Designing a nanobody against a DUF2087 domain

The nanobody covered a strongly charged surface on a DUF2087 domain-containing protein from Bacillota, made up of helices with adjoining strand and loop residues.

Target sequence: MSTTELYFEIEKFQDSEGRLTLFPAKRRNKIISLFYLATKFEADVIYTEKQINEIIEANHTFQDKWLLRRELINLGLLCRLTDGSEYWLSKEPPLIENLLL

Starting nanobody: QVKLEESGGGLVQAGGSLRLSCAASGSTSSIGTMGWFRQAPGKEREFVADIFIRDGYTYYADSVKGRFTIYRDNYKNTVYLQMNSLKPEDTAVYYCNAYDRRLVLNYWGQGTQVTVSS

Backbone model:
């Protein structure tokens, strides 16, 4: 199944601008939503924590950037230095199909 | 299943201190982050602090930076929130939270009341 087909599954959790309006409760939908949110970051860019927060704020409406940021990091989609000074999109993210099993 | 048990809440005067504890038990091997949220009456639950288990990195909400410290026991799934210089605005039910990386799921404690009197 393509990622485009997966992203259709979460459209009910998005507004007309593509922002997440709630964080889905079911595991499948949460994983798809986090992969979708990861598409808002650019490969090969080094971000500050402030920049990461701004991107996450711009792409959801429920005021929970700390939860979303930590889930992106824990799932391995977003990486950081141990001191939090640099963030970047993972070059070796997990395969979504493996997580959805 | 993971169970979270909070303790250490209570009544304290402004300027005082409390230490909250949260012990995680059960299937804890894939817990990646533990932390604290709080909810005052009539308000949404808000983030307070968390700590990443792998590397110990901590995040704090701006409203508590410099006053609160989160830390963990190195060999136990227990986290602590040291709360200093407490203000009446810190009055809330404090909830422990744990994130499971494998299940992609948050566990929540039952909450412990912190009341800061002026």
């Amino acid at each position: 199944m393509s990622t485009t087909e997966l992203y259709f599954e979460i459209e009910k959790f998005q507004d007309s601008e593509g922002r997440l309006t709630l964080f889905p409760a079911k595991r499948r939908n949460k994983i798809i939503s986090l992969f979708y949110l990861a598409t808002k970051f650019e490969a090969d860019v080094i971000y500050t924590e402030k920049q990461i927060n701004e991107i996450i704020e711009a792409n959801h409406t429920f005021q929970d950037k700390w939860l979303l940021r930590r889930e992106l990091i824990n799932l391995g989609l977003l990486c950081r230095l141990t001191d939090g000074s640099e963030y970047w999109l993972s070059k070796e993210p997990p395969l979504i199909e493996n997580l959805l099993l | 299943q993971v169970k979270l048990e909070e303790s250490g809440g209570g009544l304290v005067q402004a300027g005082g201190s409390l230490r909250l504890s949260c012990a995680a038990s059960g299937s804890t091997s894939s817990i990646g982050t533990m932390g604290w949220f709080r909810q005052a009456p009539g308000k949404e639950r808000e983030f307070v602090a968390d700590i990443f288990i792998r590397d110990g990195y901590t995040y704090y909400a701006d409203s508590v930076k410099g006053r609160f410290t989160i830390y963990r026991d190195n060999y136990k799934n227990t986290v602590y929130l040291q709360m200093n210089s407490l203000k009446p605005e810190d009055t809330a039910v404090y909830y422990c939270n744990a994130y499971d990386r494998r299940l992609v799921l948050n566990y929540w404690g039952q909450g412990t009341q912190v009341t800061v009197s002026s």

Numbering runs sequentially along each chain, with no antibody scheme. On the target, R70, E71 and N74 lay along one helix, flanked by R27, K30 and I31 on one side and by E49, R80 and the T82 to G84 loop on the other. All structures and effects on binding came from computer predictions, and none was measured. Each design was built from, and compared with, the best so far, called the working design. Mutations always refer to the binder.

1. G32->R + D55->G + N106->I was predicted to be severely damaging, and no reliable pose emerged. Binder D55 in CDR2 had formed a salt bridge with target R80, and N106 in CDR3 had hydrogen-bonded to target R70 and E71. Glycine and isoleucine offer no such side-chain bonds, while arginine added bulk to CDR1 near target N74. Any of these could have been responsible.

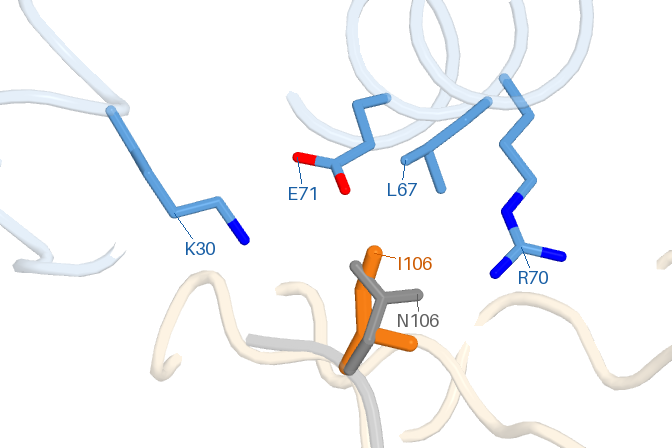
N106->I laid onto the earlier pose near target K30, R70 and E71, with the old side chain gray, the new one orange and target residues blue. Each close-up shows one of several predicted models, with close polar atoms joined by dashes; the description keeps to bonds found in a majority of the models.

2. With R101->K, computed binding went up, and this became the working design. Both side chains at this CDR3 position were positive and packed against target N74. The only new contact brought binder R54 near the like charge of target R80, so the contacts did not explain the gain.

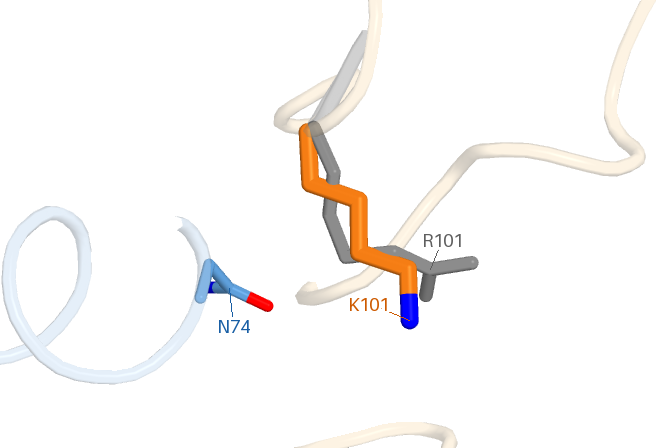
R101->K beside target N74.

3. D55->S + Y57->H + R102->K was predicted to be tolerated, with no real gain, and was not kept. Serine lost the salt bridge to target R80. Binder Y57 in CDR2 had hydrogen-bonded to target E49 and lain against R80, D83 and G84, whereas histidine only grazed T82. Binder K102 kept the backbone hydrogen bond to target R27. The pose shifted, and new framework contacts with target Q63 and L67 may have offset the losses.

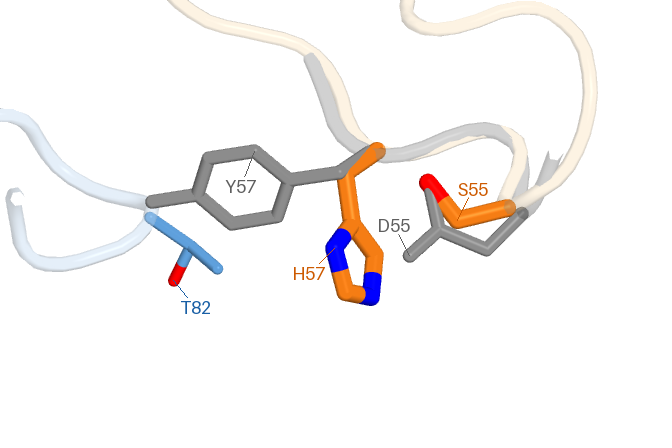
Y57->H and D55->S near target T82, with the old binder laid onto the new pose.

4. Computed binding fell steeply with D55->L + R102->L + N106->H, which could not be placed with confidence. Leucine removed the charge paired with target R80, and histidine put a ring where binder N106 had bonded to target R70 and E71. Binder R102 had bonded to target R27 through its backbone, making it a less obvious suspect.

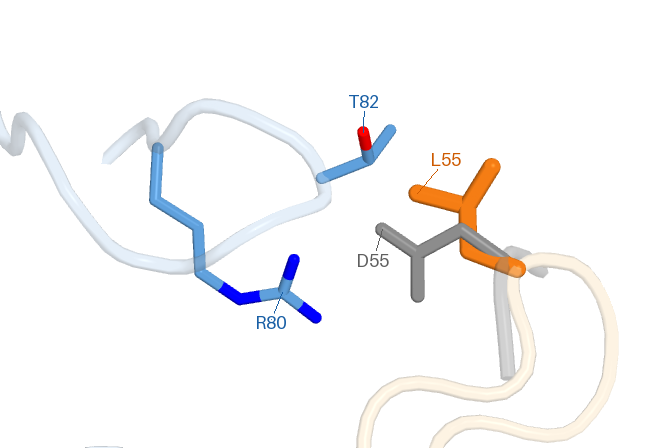
D55->L laid onto the earlier pose near target R80 and T82.

5. Y59->F + Y99->T + N106->F was predicted to be very harmful and left the pose uncertain. Binder Y59 in CDR2 had hydrogen-bonded to target N53, Y99 in CDR3 to target E71, and N106 to target R70 and E71. Phenylalanine has no polar group for such bonds and threonine has little reach, but the effects could not be separated.

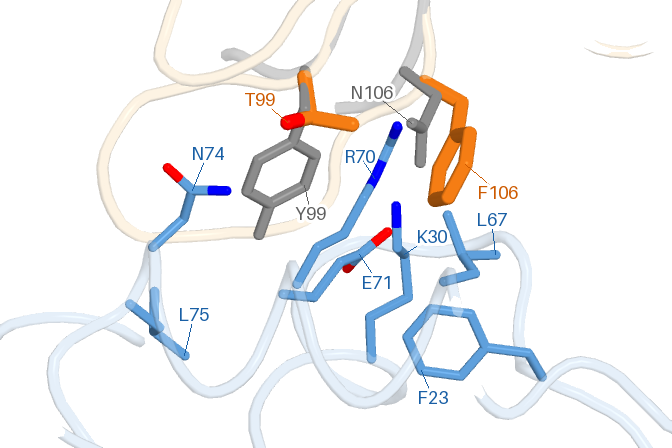
N106->F and Y99->T laid onto the earlier pose near target R70, E71 and N74.

6. Y99->T alone sent computed binding sharply down, again without a dependable pose. The tyrosine had packed against target E71 and N74 while hydrogen-bonding to E71. Threonine also carries a hydroxyl, so the long aromatic side chain that positioned this group probably mattered.

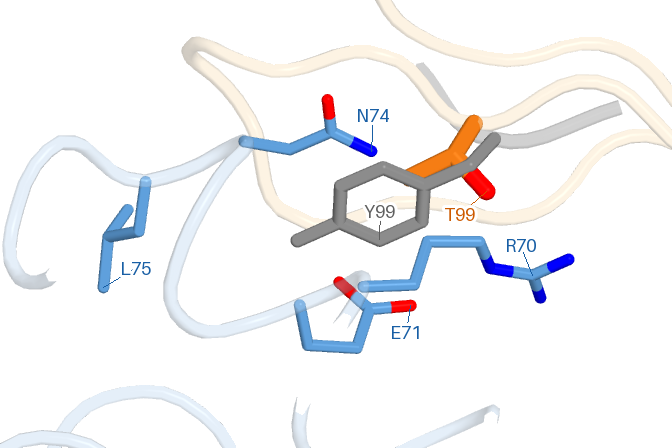
Y99->T with target R70, E71, N74 and L75.

7. D50->W + Y57->L + Y99->V was predicted to be highly damaging, and no convincing complex formed. Tryptophan put a bulky neutral ring where binder D50 in CDR2 had paired with target R70. The other mutations removed the tyrosines that had hydrogen-bonded to target E49 and E71, so polar contacts were given up across the site.

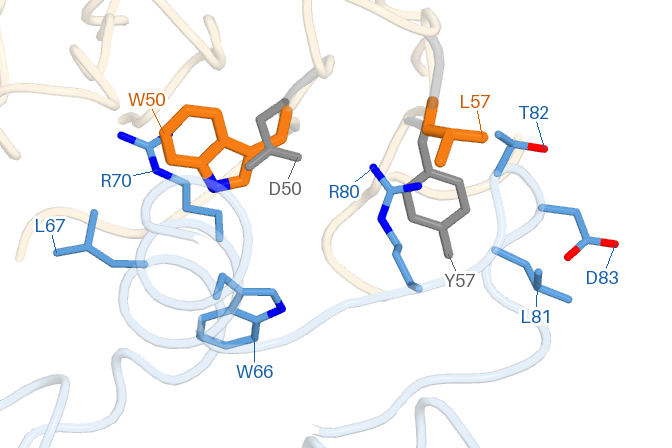
Y57->L and D50->W laid onto the earlier pose near target W66, R70 and R80.

8. For T33->W + L103->K + V104->W, computed binding dropped heavily and the pose became unreliable. Binder T33 in CDR1 had touched target R70 and hydrogen-bonded to N74. In CDR3, L103 had made a backbone bond to target R27, and V104 had nestled against R27, K30 and I31. The tryptophans may have been too large, and lysine may have been repelled by this positive patch.

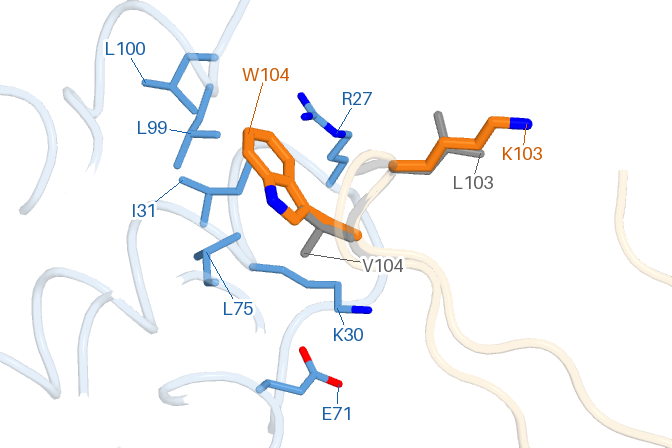
V104->W and L103->K laid onto the earlier pose near target R27, K30 and I31.

9. F52->I + Y59->L + Y99->F was predicted to be strongly harmful, with no trustworthy pose. Binder F52 in CDR2 had rested on target R70 and I73, and Y59 on target E49, W66 and R69. Both lost their flat rings. Position 99 kept its ring but lost the hydroxyl for bonding to target E71, a change whose separate cost remained unknown.

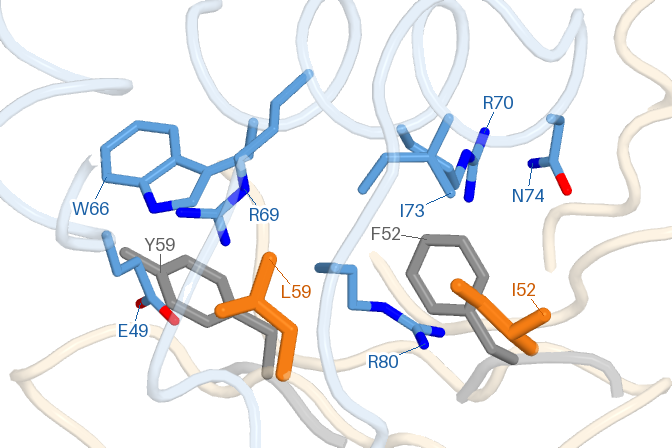
Y59->L and F52->I with target E49, R69, R70 and I73.

10. F52->I + Y57->D + Y99->V also lowered computed binding greatly and gave no settled pose. Aromatic rings that had covered target I73, R80 and N74 were all removed. Aspartate at binder position 57 might have suited target R80, but it also brought negative charge toward target E49 and D83.

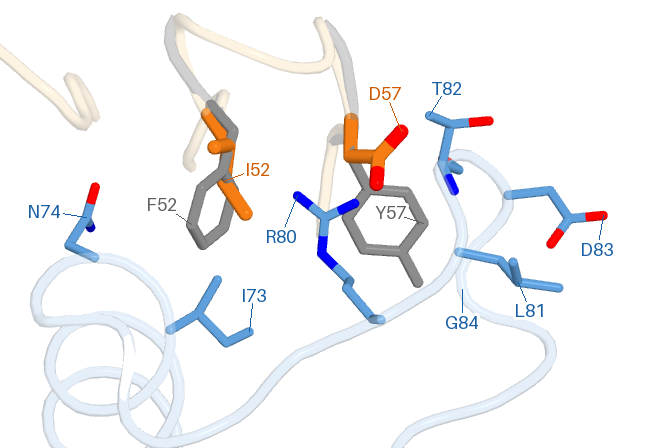
Y57->D and F52->I laid onto the earlier pose near target I73, R80 and D83.

11. Y57->F + R102->L + N106->D was predicted to be highly advantageous and became the working design. Binder F57 gave up the hydrogen bond to target E49 but packed along R80, T82, D83 and G84. Binder L102 kept the backbone bond to target R27 while removing a positive charge near it. Binder D106 replaced the asparagine's hydrogen bonds with a salt bridge to target R70, despite lying near the negative E71. Binder Y59 also switched its hydrogen bond from target N53 to Y87. Better charge matching was a plausible reason for the gain, though no mutation was tested alone.

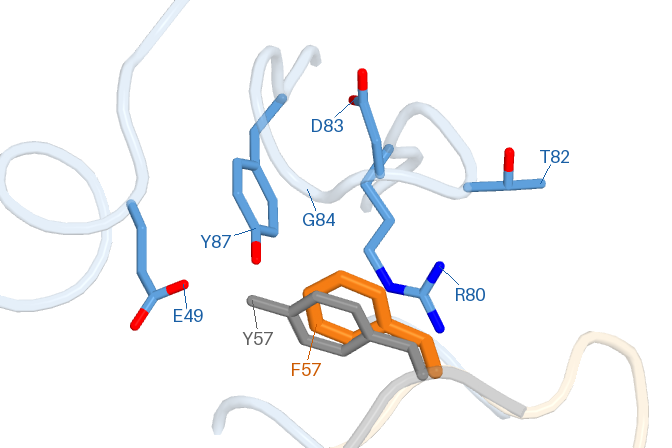
Y57->F with target E49, R80, T82, D83 and G84.

12. G56->S + T58->A + V104->L raised computed binding further and was carried forward. Binder positions 56 and 58 in CDR2 had no lasting target contact before or after. Binder L104 kept the packing and backbone bond with target K30 but let go of R27 and I31. Elsewhere, framework F37 reached target W66, binder Y59 gained a hydrogen bond to target R80, and D106 was no longer close to target E71. Binder T33 lost its bond to target N74. The benefit may have come from a small resettling of the interface.

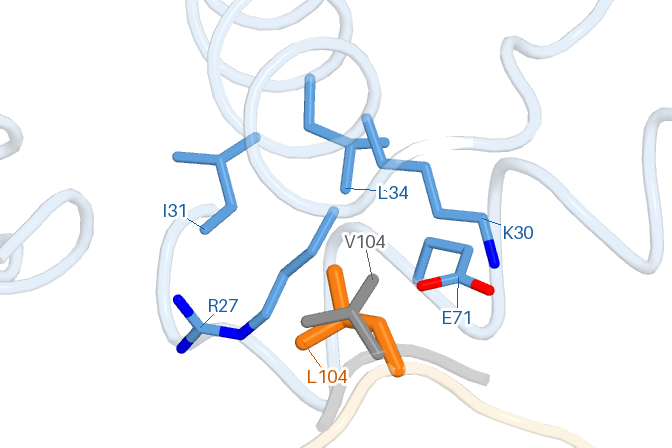
V104->L with target R27, K30, I31 and L34.

13. T33->D + F57->L + K101->N was predicted to be very damaging. Binder D33 gained a salt bridge to target R70 and a hydrogen bond to N74, while L57 and N101 touched the same target residues as their predecessors. The contacts did not account for the decline, a reminder that an extra salt bridge need not improve a design.

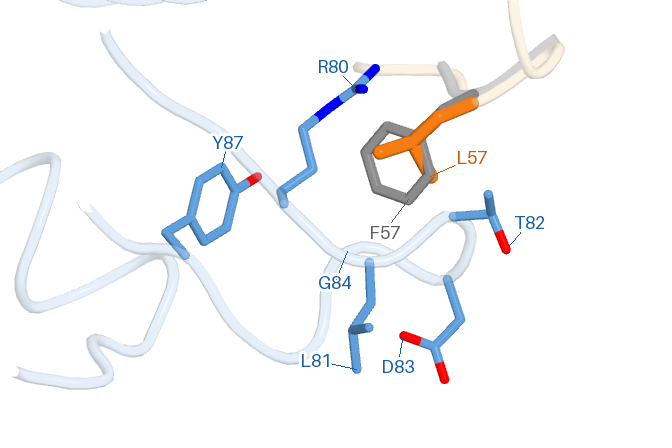
F57->L with target R80, T82, D83 and G84.

14. Computed binding went far down with T33->S + F57->A + Y59->F. Binder S33 traded packing on target R70 for a hydrogen bond to N74. Alanine reached only T82 of the target stretch that F57 had covered, and F59 kept its packing but lost the hydrogen bonds to target R80 and Y87. A weakened CDR2 grip around R80 was a likely cause.

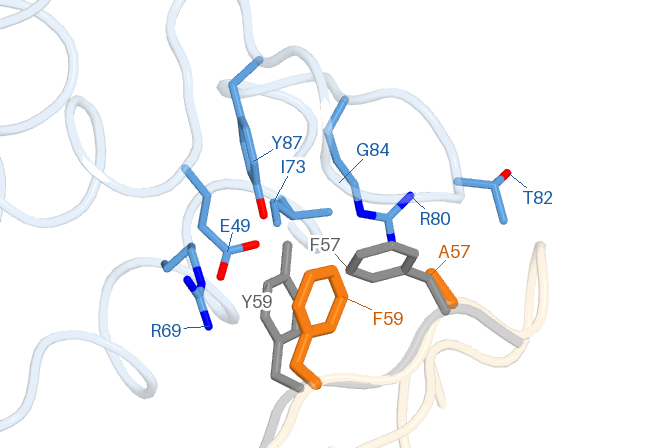
Y59->F and F57->A with target E49, R69, R80, T82 and Y87.

15. D55->S + Y59->W + L103->I was predicted to be severely harmful, and the binder found no clear pose. Serine removed the charge paired with target R80, and tryptophan replaced the tyrosine bonded to target R80 and Y87 with a larger ring. Binder L103 had only brushed target R27. D55->S had been tolerated in design 3, but with other mutations and a shifted pose, so it could not be cleared here.

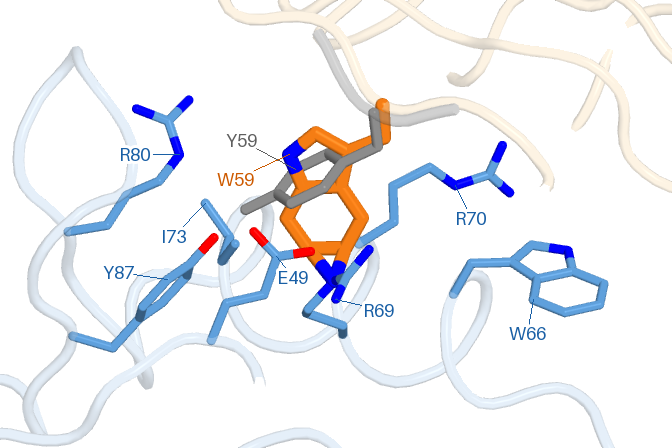
Y59->W with target E49, R69, R80 and Y87.

16. D55->F + K101->Y + L102->F brought a large fall in computed binding. Binder F55 lay against target I73 instead of pairing with R80, and nearby F57 lost contact with target D83 and G84. Binder Y101 and F102 preserved the contacts with target N74 and R27, so the disruption in CDR2 seemed the likelier explanation.

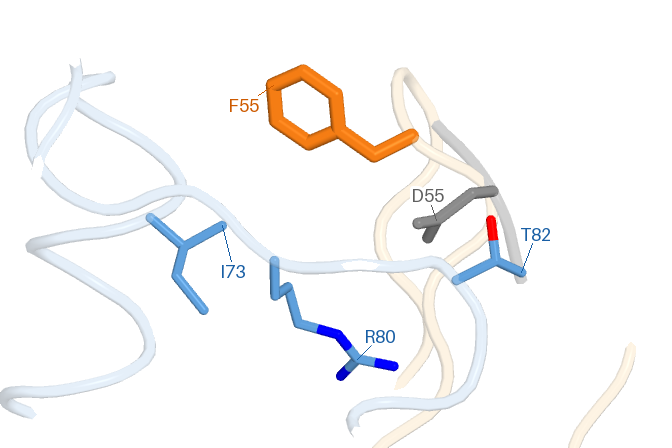
D55->F with target I73, R80 and T82.

17. F57->T, on its own, was predicted to be strongly damaging. Threonine still touched target R80 and T82 but no longer reached D83 and G84, and a regained hydrogen bond from binder T33 to target N74 did not compensate. In this pose, the target loop appeared to need a broad side chain lying across it.

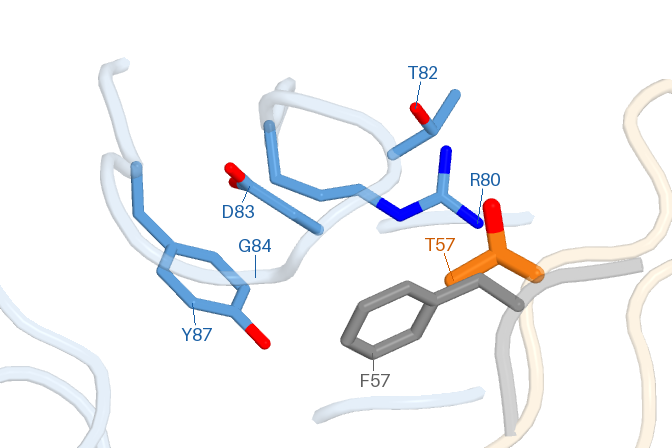
F57->T with target R80, T82, D83 and G84.

18. L103->T was predicted to be harmless, leaving computed binding about level, and was not kept. Leucine and threonine both made only glancing contact with target R27, so this side chain probably contributed little.

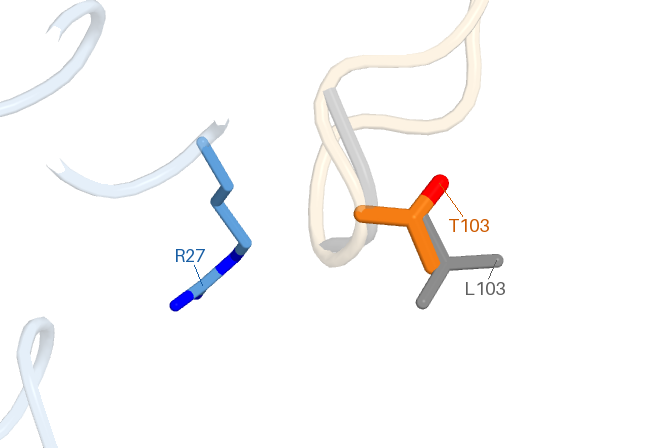
L103->T beside target R27.

Design 12 was the best overall, with a confidently modelled interface and much better predicted binding than the start. It carried G56->S + Y57->F + T58->A + R101->K + R102->L + V104->L + N106->D.

Final nanobody: QVKLEESGGGLVQAGGSLRLSCAASGSTSSIGTMGWFRQAPGKEREFVADIFIRDSFAYYADSVKGRFTIYRDNYKNTVYLQMNSLKPEDTAVYYCNAYDKLLLLDYWGQGTQVTVSS

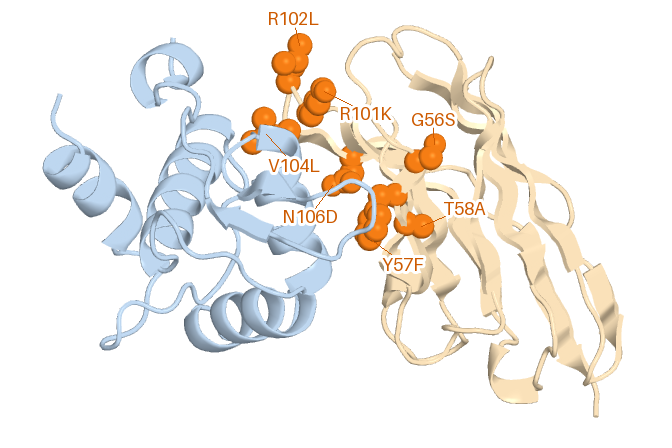
The whole final complex, with the target pale blue, the binder pale orange and side chains that differ from the start as orange spheres.

The predictions favored a binder that met this target's arginines with acidic and aromatic side chains. Binder D106 paired with target R70, and D55 with target R80. The firmest evidence, from single mutations, supported tyrosine at binder position 99 against target R70, E71 and N74, and phenylalanine at 57 across target R80 and the adjoining loop. Evidence from combined mutations suggested keeping binder Y59 for its hydrogen bonds to target R80 and Y87, and F52 for packing on target R70, I73 and N74.

Around this core, lysine was preferred to arginine at binder position 101, and framework F37 and F47 covered target W66. Binder L102 and L104 held target R27 and K30 through backbone bonds, while position 103 accepted threonine. The predictions argued most clearly against small side chains at 57 or 99. Less directly, they advised against hydrophobic replacements at 55 or 106, losing the tyrosine at 59, and placing tryptophan at 33, 50 or 104.